Q: The target is a CdiI immunity protein domain-containing protein from Thermosporothrix.

Target sequence: MDIVLDTVCTFDKVVNQFLAEYCEIGEDLRITDDELFHEFRQYWLQVTHDDHYPALLGQFRVYLTEHGYRSSSGKHPEWYGLTLRKR

Starting minibinder: MSLFAPYYETEEERREFEEIDRLIREGFGAGKLSERKWKIAVFNFLYLREQGYSDDEILRELKEALQ

Folding the sequences together gives this model.
């Protein structure tokens, strides 16, 4: 992996793909951050082959917040307006 | 620090958040992280503590990831 290629750009592409392919949007939907991040981390490993990215959870949460998703308070929040698609 | 309301609900969580904020400021240096990177660091610090990493290990990992 070429770090010079801007890891932030790579992250944005991977998270956008995850949301588009693995998540469903809807006003009454909700999912815990624990479950959502668990699935995102597995997707991240599958796509990038990187099993160690210590800042991944923080980037994921900040990305969702910056893109208008809302969550409950606390260390283990729930996200509103989305959930995982059925397989 | 009202921007951190999603991070805590209890007084114990608030104290932990304030402790982590202090550790990040001391470890990276005051003003060295943008607000965005600082939020990332706080979220990851909390997560990595729950995974069993020591504070020193966490700071080392975050410095590599965010610098």
């Amino acid at each position: 992996m070429d770090i010079v290629l801007d890891t932030v750009c790579t992250f944005d592409k991977v998270v956008n793909q995850f949301l588009a392919e693995y998540c469903e949007i809807g006003e009454d939907l909700r999912i815990t951050d624990d479950e959502l991040f668990h699935e995102f981390r597995q997707y991240w490993l599958q796509v990038t082959h990187d099993d160690h990215y210590p800042a991944l959870l923080g980037q994921f949460r900040v990305y969702l917040t910056e893109h208008g998703y809302r969550s409950s308070s606390g260390k283990h929040p729930e996200w509103y307006g989305l959930t995982l698609r059925k397989r | 620090m009202s921007l951190f309301a999603p991070y805590y609900e209890t007084e114990e969580e608030r104290r932990e958040f304030e402790e982590i904020d202090r550790l990040i400021r001391e470890g990276f240096g005051a003003g060295k992280l943008s607000e965005r990177k600082w939020k990332i660091a706080v979220f990851n610090f909390l997560y990595l503590r729950e995974q069993g990493y020591s504070d020193d290990e966490i700071l080392r990992e975050l410095k590599e990831a965010l610098q």

A: All structures and binding changes here are computed predictions, not laboratory measurements.

Q: Binder Tyr7, in helix 1, grazes target Gly74 and Lys75, while binder loop residue Glu9 rests on target Ser73. What happens to binding with Tyr7 to Asn and Glu9 to His?

A: It is predicted to weaken, so the starting design remains the baseline. No reliable pose emerges to show which mutation is responsible.

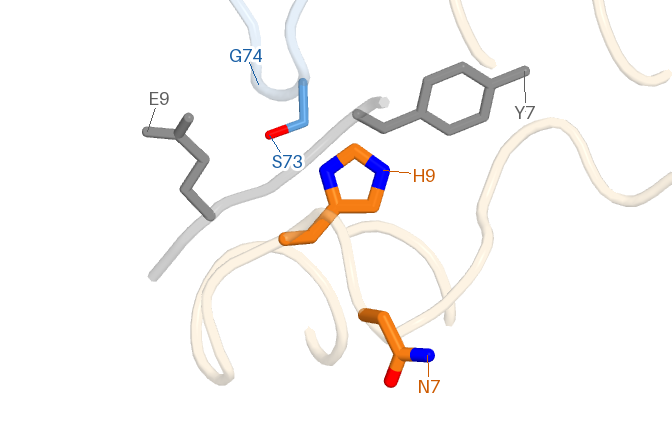
Tyr7 to Asn and Glu9 to His are shown near target Ser73 and Gly74, with old side chains gray, new ones orange and target residues blue. Here and below, any dashes link polar atoms that lie close in one sampled model; the discussion ignores those that don't recur across predictions.

Q: In helix 4, binder Glu61 hydrogen-bonds to target His52. What's the effect of Glu61 to Asn with Glu9 to Arg?

A: Neutral, as modelled, and the baseline stays. Arg9 still lies against target Ser73, suggesting that contact needs no particular charge, and Asn61 meets target Pro54.

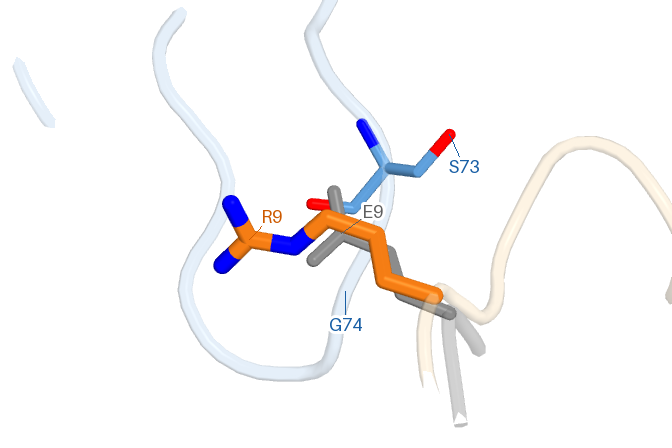
Glu9 to Arg is shown beside target Ser73 and Gly74.

Q: Binder Leu46, in helix 3, brushes target Lys75. Predict the consequence of Leu46 to Ala with Glu61 to Leu for target engagement.

A: Probably stronger engagement, and this becomes the baseline. Ala46 still only brushes the lysine, while Leu61 exchanges the hydrogen bond for packing against target Pro54. Leucine plausibly suits that nonpolar ring better than glutamate or asparagine, though neither mutation can be credited alone.

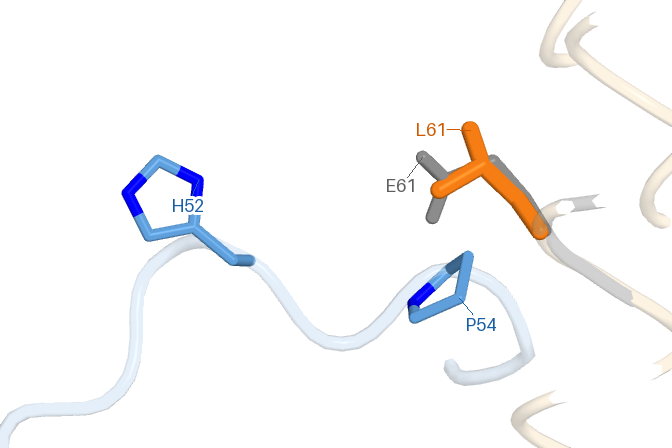
Glu61 to Leu is shown with target His52 and Pro54.

Q: Binder Glu13, in helix 2, leans on target Lys75. What happens if we go with Glu13 to Asp?

A: Predicted binding gets weaker, so Glu13 stays. Aspartate keeps the charge and the contact, and binder Phe17 now touches the lysine too, so the contacts don't explain the loss.

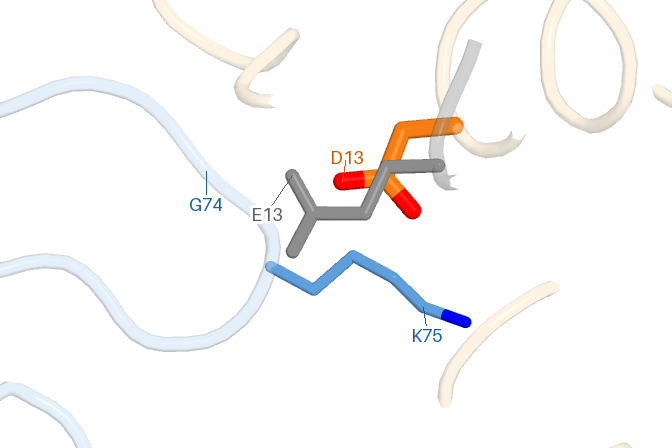
Glu13 to Asp is shown with target Gly74 and Lys75.

Q: Binder Glu16, in helix 2, forms a salt bridge with target Lys75. Binder Ile40, in helix 3, sits against target Gly58, Gln59 and Val62. What's the effect of Glu16 to Asp plus Ile40 to Leu?

A: Strongly negative in the prediction, and neither is kept. The binder has no dependable placement. A shorter acid might strain the salt bridge, or leucine's different branching might fit the target helix poorly.

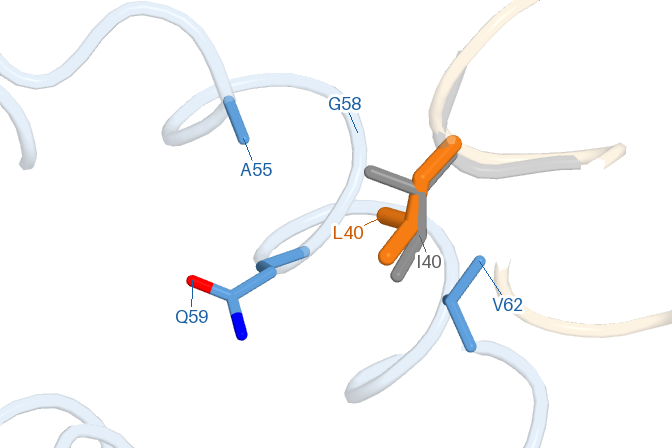
Ile40 to Leu is laid onto the earlier pose near target Gly58, Gln59 and Val62.

Q: Binder Phe43, a turn along from Ile40, contacts target Gly58, Arg61 and Val62. What do you predict for Ile40 to Arg with Phe43 to Met?

A: Probably much weaker engagement, so both are dropped. The pose is uncertain, but putting a charge on a largely nonpolar patch and removing an aromatic ring could each spoil the packing.

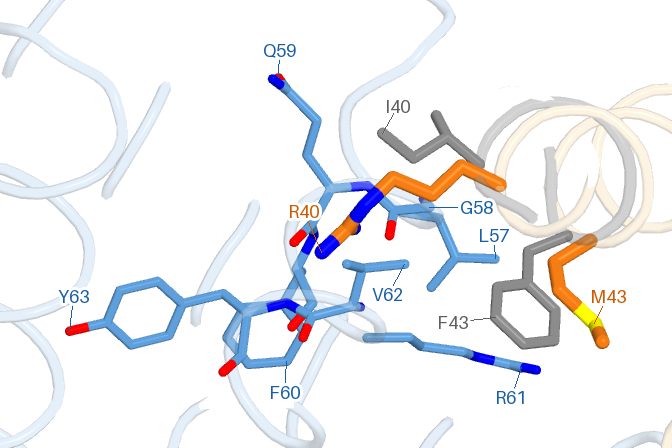
Ile40 to Arg and Phe43 to Met are laid onto the earlier pose near target Gly58, Gln59, Arg61 and Val62.

Q: Binder Arg36, in helix 3, lies against target Val62 and forms a salt bridge with target Glu66. What happens with Arg36 to Met?

A: Binding is expected to weaken, and Arg36 stays. There is no trustworthy pose. Methionine offers a long side chain but no charge, so losing the salt bridge is a likely cause.

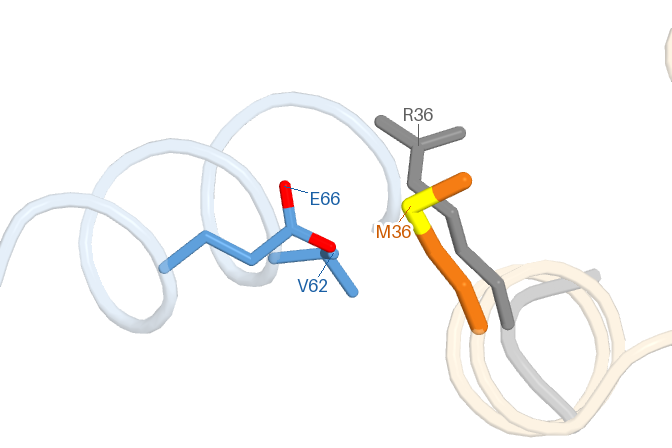
Arg36 to Met is shown with target Val62 and Glu66.

Q: Binder Asn44, in helix 3, hydrogen-bonds to the target backbone at Ala55, Leu57 and Gly58, and nestles against the first two. What's the effect of Asn44 to Ser?

A: Strongly positive, as computed, and this is the new baseline. Ser44 keeps the bonds to target Ala55 and Gly58. Binder Leu48 gains contact with target Pro54, binder Leu62 with target Ala55, and binder Glu13 bonds to the backbone of target Lys75, although binder Phe43 leaves target Gly58. The smaller side chain may let the helices settle closer while still satisfying the target backbone.

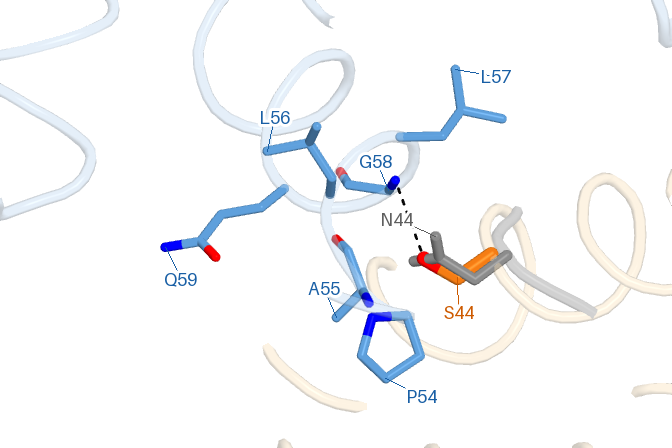
Asn44 to Ser is shown against target Pro54 through Gln59.

Q: Binder Tyr7 still only grazes target Gly74 and Lys75. Predict the consequence of Tyr7 to Lys.

A: Probably no change in engagement, so the baseline holds. Lys7 touches target Ser73 and bonds backbone to backbone with target Gly74, while binder Pro6 loses its backbone bond to target Ser73. These changes may cancel.

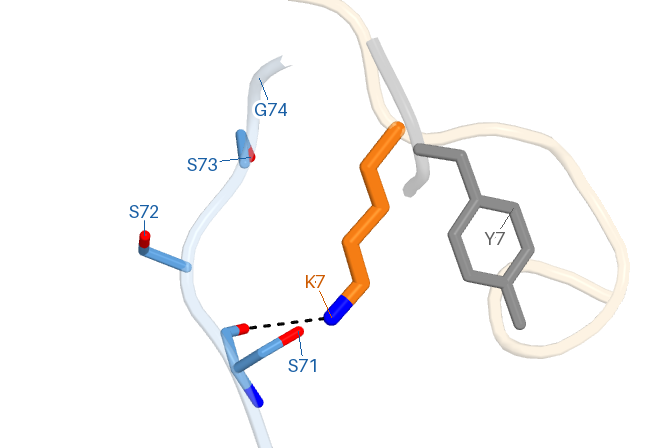
Tyr7 to Lys is shown beside target Ser71 through Gly74.

Q: Binder Glu13 now contacts target Gly74 as well as Lys75, while binder Glu35, in helix 3, has no lasting target contact. What happens with Glu13 to Asp plus Glu35 to Lys?

A: Predicted binding is roughly unchanged, and neither is adopted. Asp13 retains only its packing against target Lys75, Lys35 stays free, and binder Phe43 regains target Gly58. The interface around binder Ser44 may tolerate aspartate better than the earlier one, though the second mutation clouds the comparison.

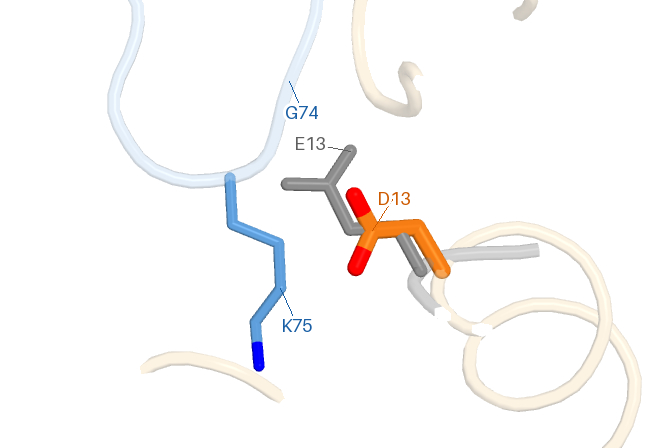
Glu13 to Asp is shown near target Gly74 and Lys75.

Q: Binder Gly27, in helix 2, makes no consistent contact with the target. What's the effect of Gly27 to Ala?

A: Neutral in the prediction, so Gly27 stays. Alanine generally favors helices, but it adds no target contact here.

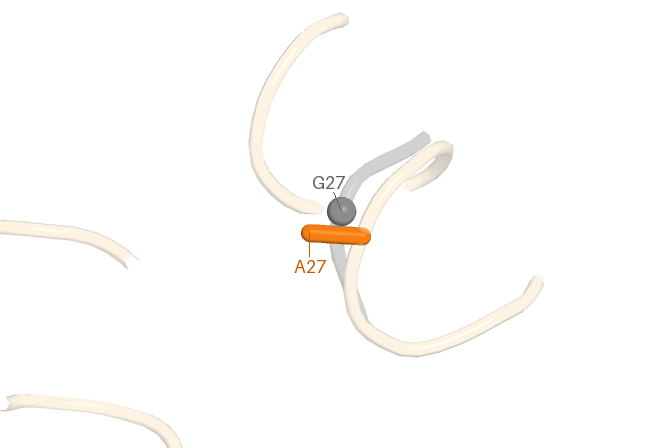
Gly27 to Ala is shown with no target residue close enough to draw.

Q: Binder Met1, at the start of the chain, also lacks a stable target contact. What do you expect from Met1 to Gln?

A: Probably unchanged engagement, and it isn't kept. Gln1 finds no partner either, which may be why, although binder Phe43 picks up target Gly58.

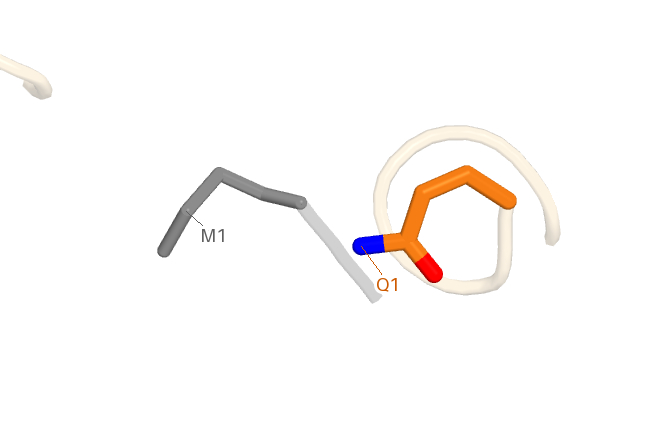
Met1 to Gln is shown with the old binder laid onto the new pose and no target residue nearby.

Q: Binder Lys39, in helix 3, just reaches target Val62. What happens if we go with Lys39 to Phe?

A: Little changes in modelled binding, and the baseline stands. The ring only skims that valine, so it probably buries little surface. Binder Phe4 and Phe43 gain contacts with target Thr65 and Gly58 respectively, while binder Pro6 loses its bond to target Ser73.

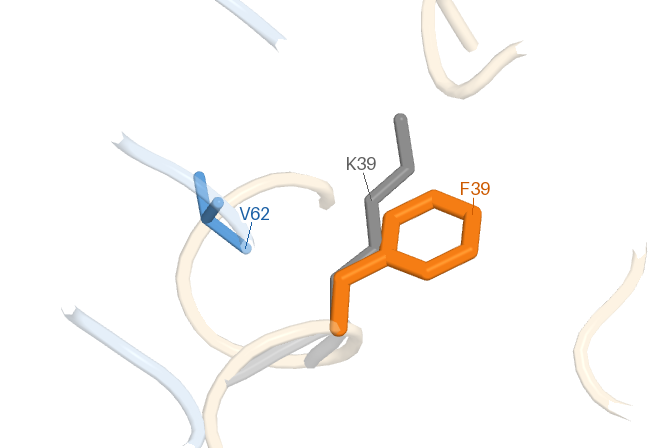
Lys39 to Phe is shown beside target Val62.

Q: Binder Trp38, in helix 3, has no regular partner on the target. What's the effect of Trp38 to Arg?

A: Neutral, as computed, so Trp38 remains. Arginine makes no lasting contact either, suggesting this position lies outside the binding face.

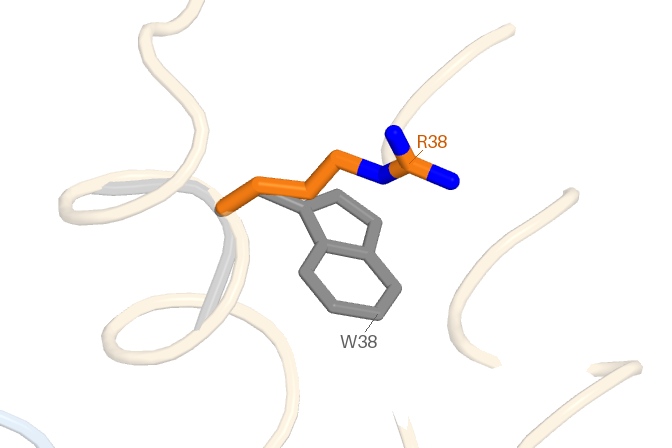
Trp38 to Arg is shown with no target residue in range.

Q: Binder Tyr47, in helix 3, rests against target Phe37 and Leu57. Predict the consequence of Tyr47 to Ile.

A: Probably far weaker engagement, so Tyr47 stays. Ile47 touches target Leu57 but not Phe37, suggesting that the aromatic ring's reach matters. Binder Glu13 also loses its bond to target Lys75, and binder Leu62 leaves target Pro54. New contacts from binder Glu50 to target Lys75 and binder Ala65 to target Tyr53 apparently don't compensate.

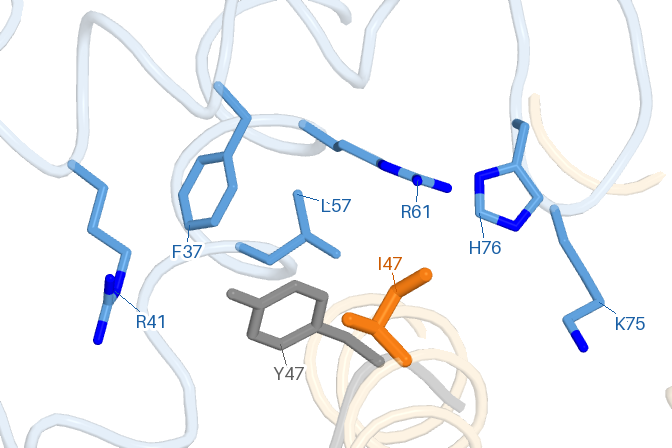
Tyr47 to Ile is shown among target residues including Phe37 and Leu57.

Q: With binder Tyr7 skimming the target loop and binder Glu35 lacking a target partner, what happens if we combine Tyr7 to Lys and Glu35 to Lys?

A: Predicted binding stays about level, and the baseline is retained. Lys7 again meets target Ser73 and Gly74, and adds a hydrogen bond to the backbone of target Ser71. Binder Phe43 regains target Gly58, while binder Pro6 loses its bond to target Ser73. The loop contacts seem to rearrange without net benefit.

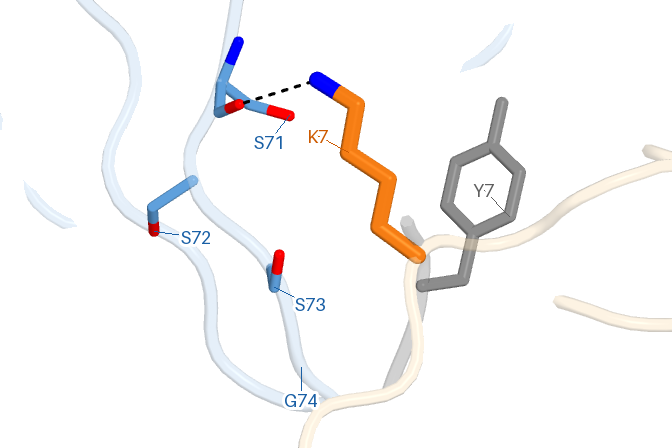
Tyr7 to Lys is shown with target Ser71 through Gly74.

Q: Which design comes out best overall?

A: The one carrying Asn44 to Ser, Leu46 to Ala and Glu61 to Leu. It is predicted to bind far better than the start, with a confidently modelled interface.

Final sequence: MSLFAPYYETEEERREFEEIDRLIREGFGAGKLSERKWKIAVFSFAYLREQGYSDDEILRLLKEALQ

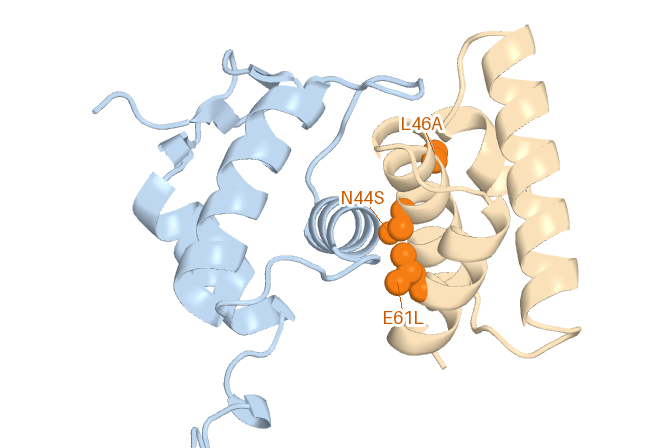
The final complex shows the target in pale blue, the binder in pale orange and the mutated side chains as orange spheres.

Q: What does this target want from a binder?

A: The predictions favor an interface built on binder helix 3, with a small hydrogen-bonding serine at 44 facing the backbone of target Ala55 and Gly58, an aromatic at 47 reaching target Phe37, and a positive charge at 36 for target Glu66. They also favor keeping hydrophobic binder Ile40 and Phe43 around target Val62, though that evidence comes from paired mutations.

On one flank, binder leucines 48, 61, 62 and 66 cover target Pro54 and Ala55 with nonpolar surface. On the other, binder glutamates 13, 16 and 50 surround target Lys75.

The predictions argue against removing the ring at binder position 47, neutralizing 36, or disturbing 40 together with 16 or 43. Shortening 13 is at best neutral, and the mutations at peripheral binder positions 1, 7, 27, 35, 38 and 39 offer no expected gain.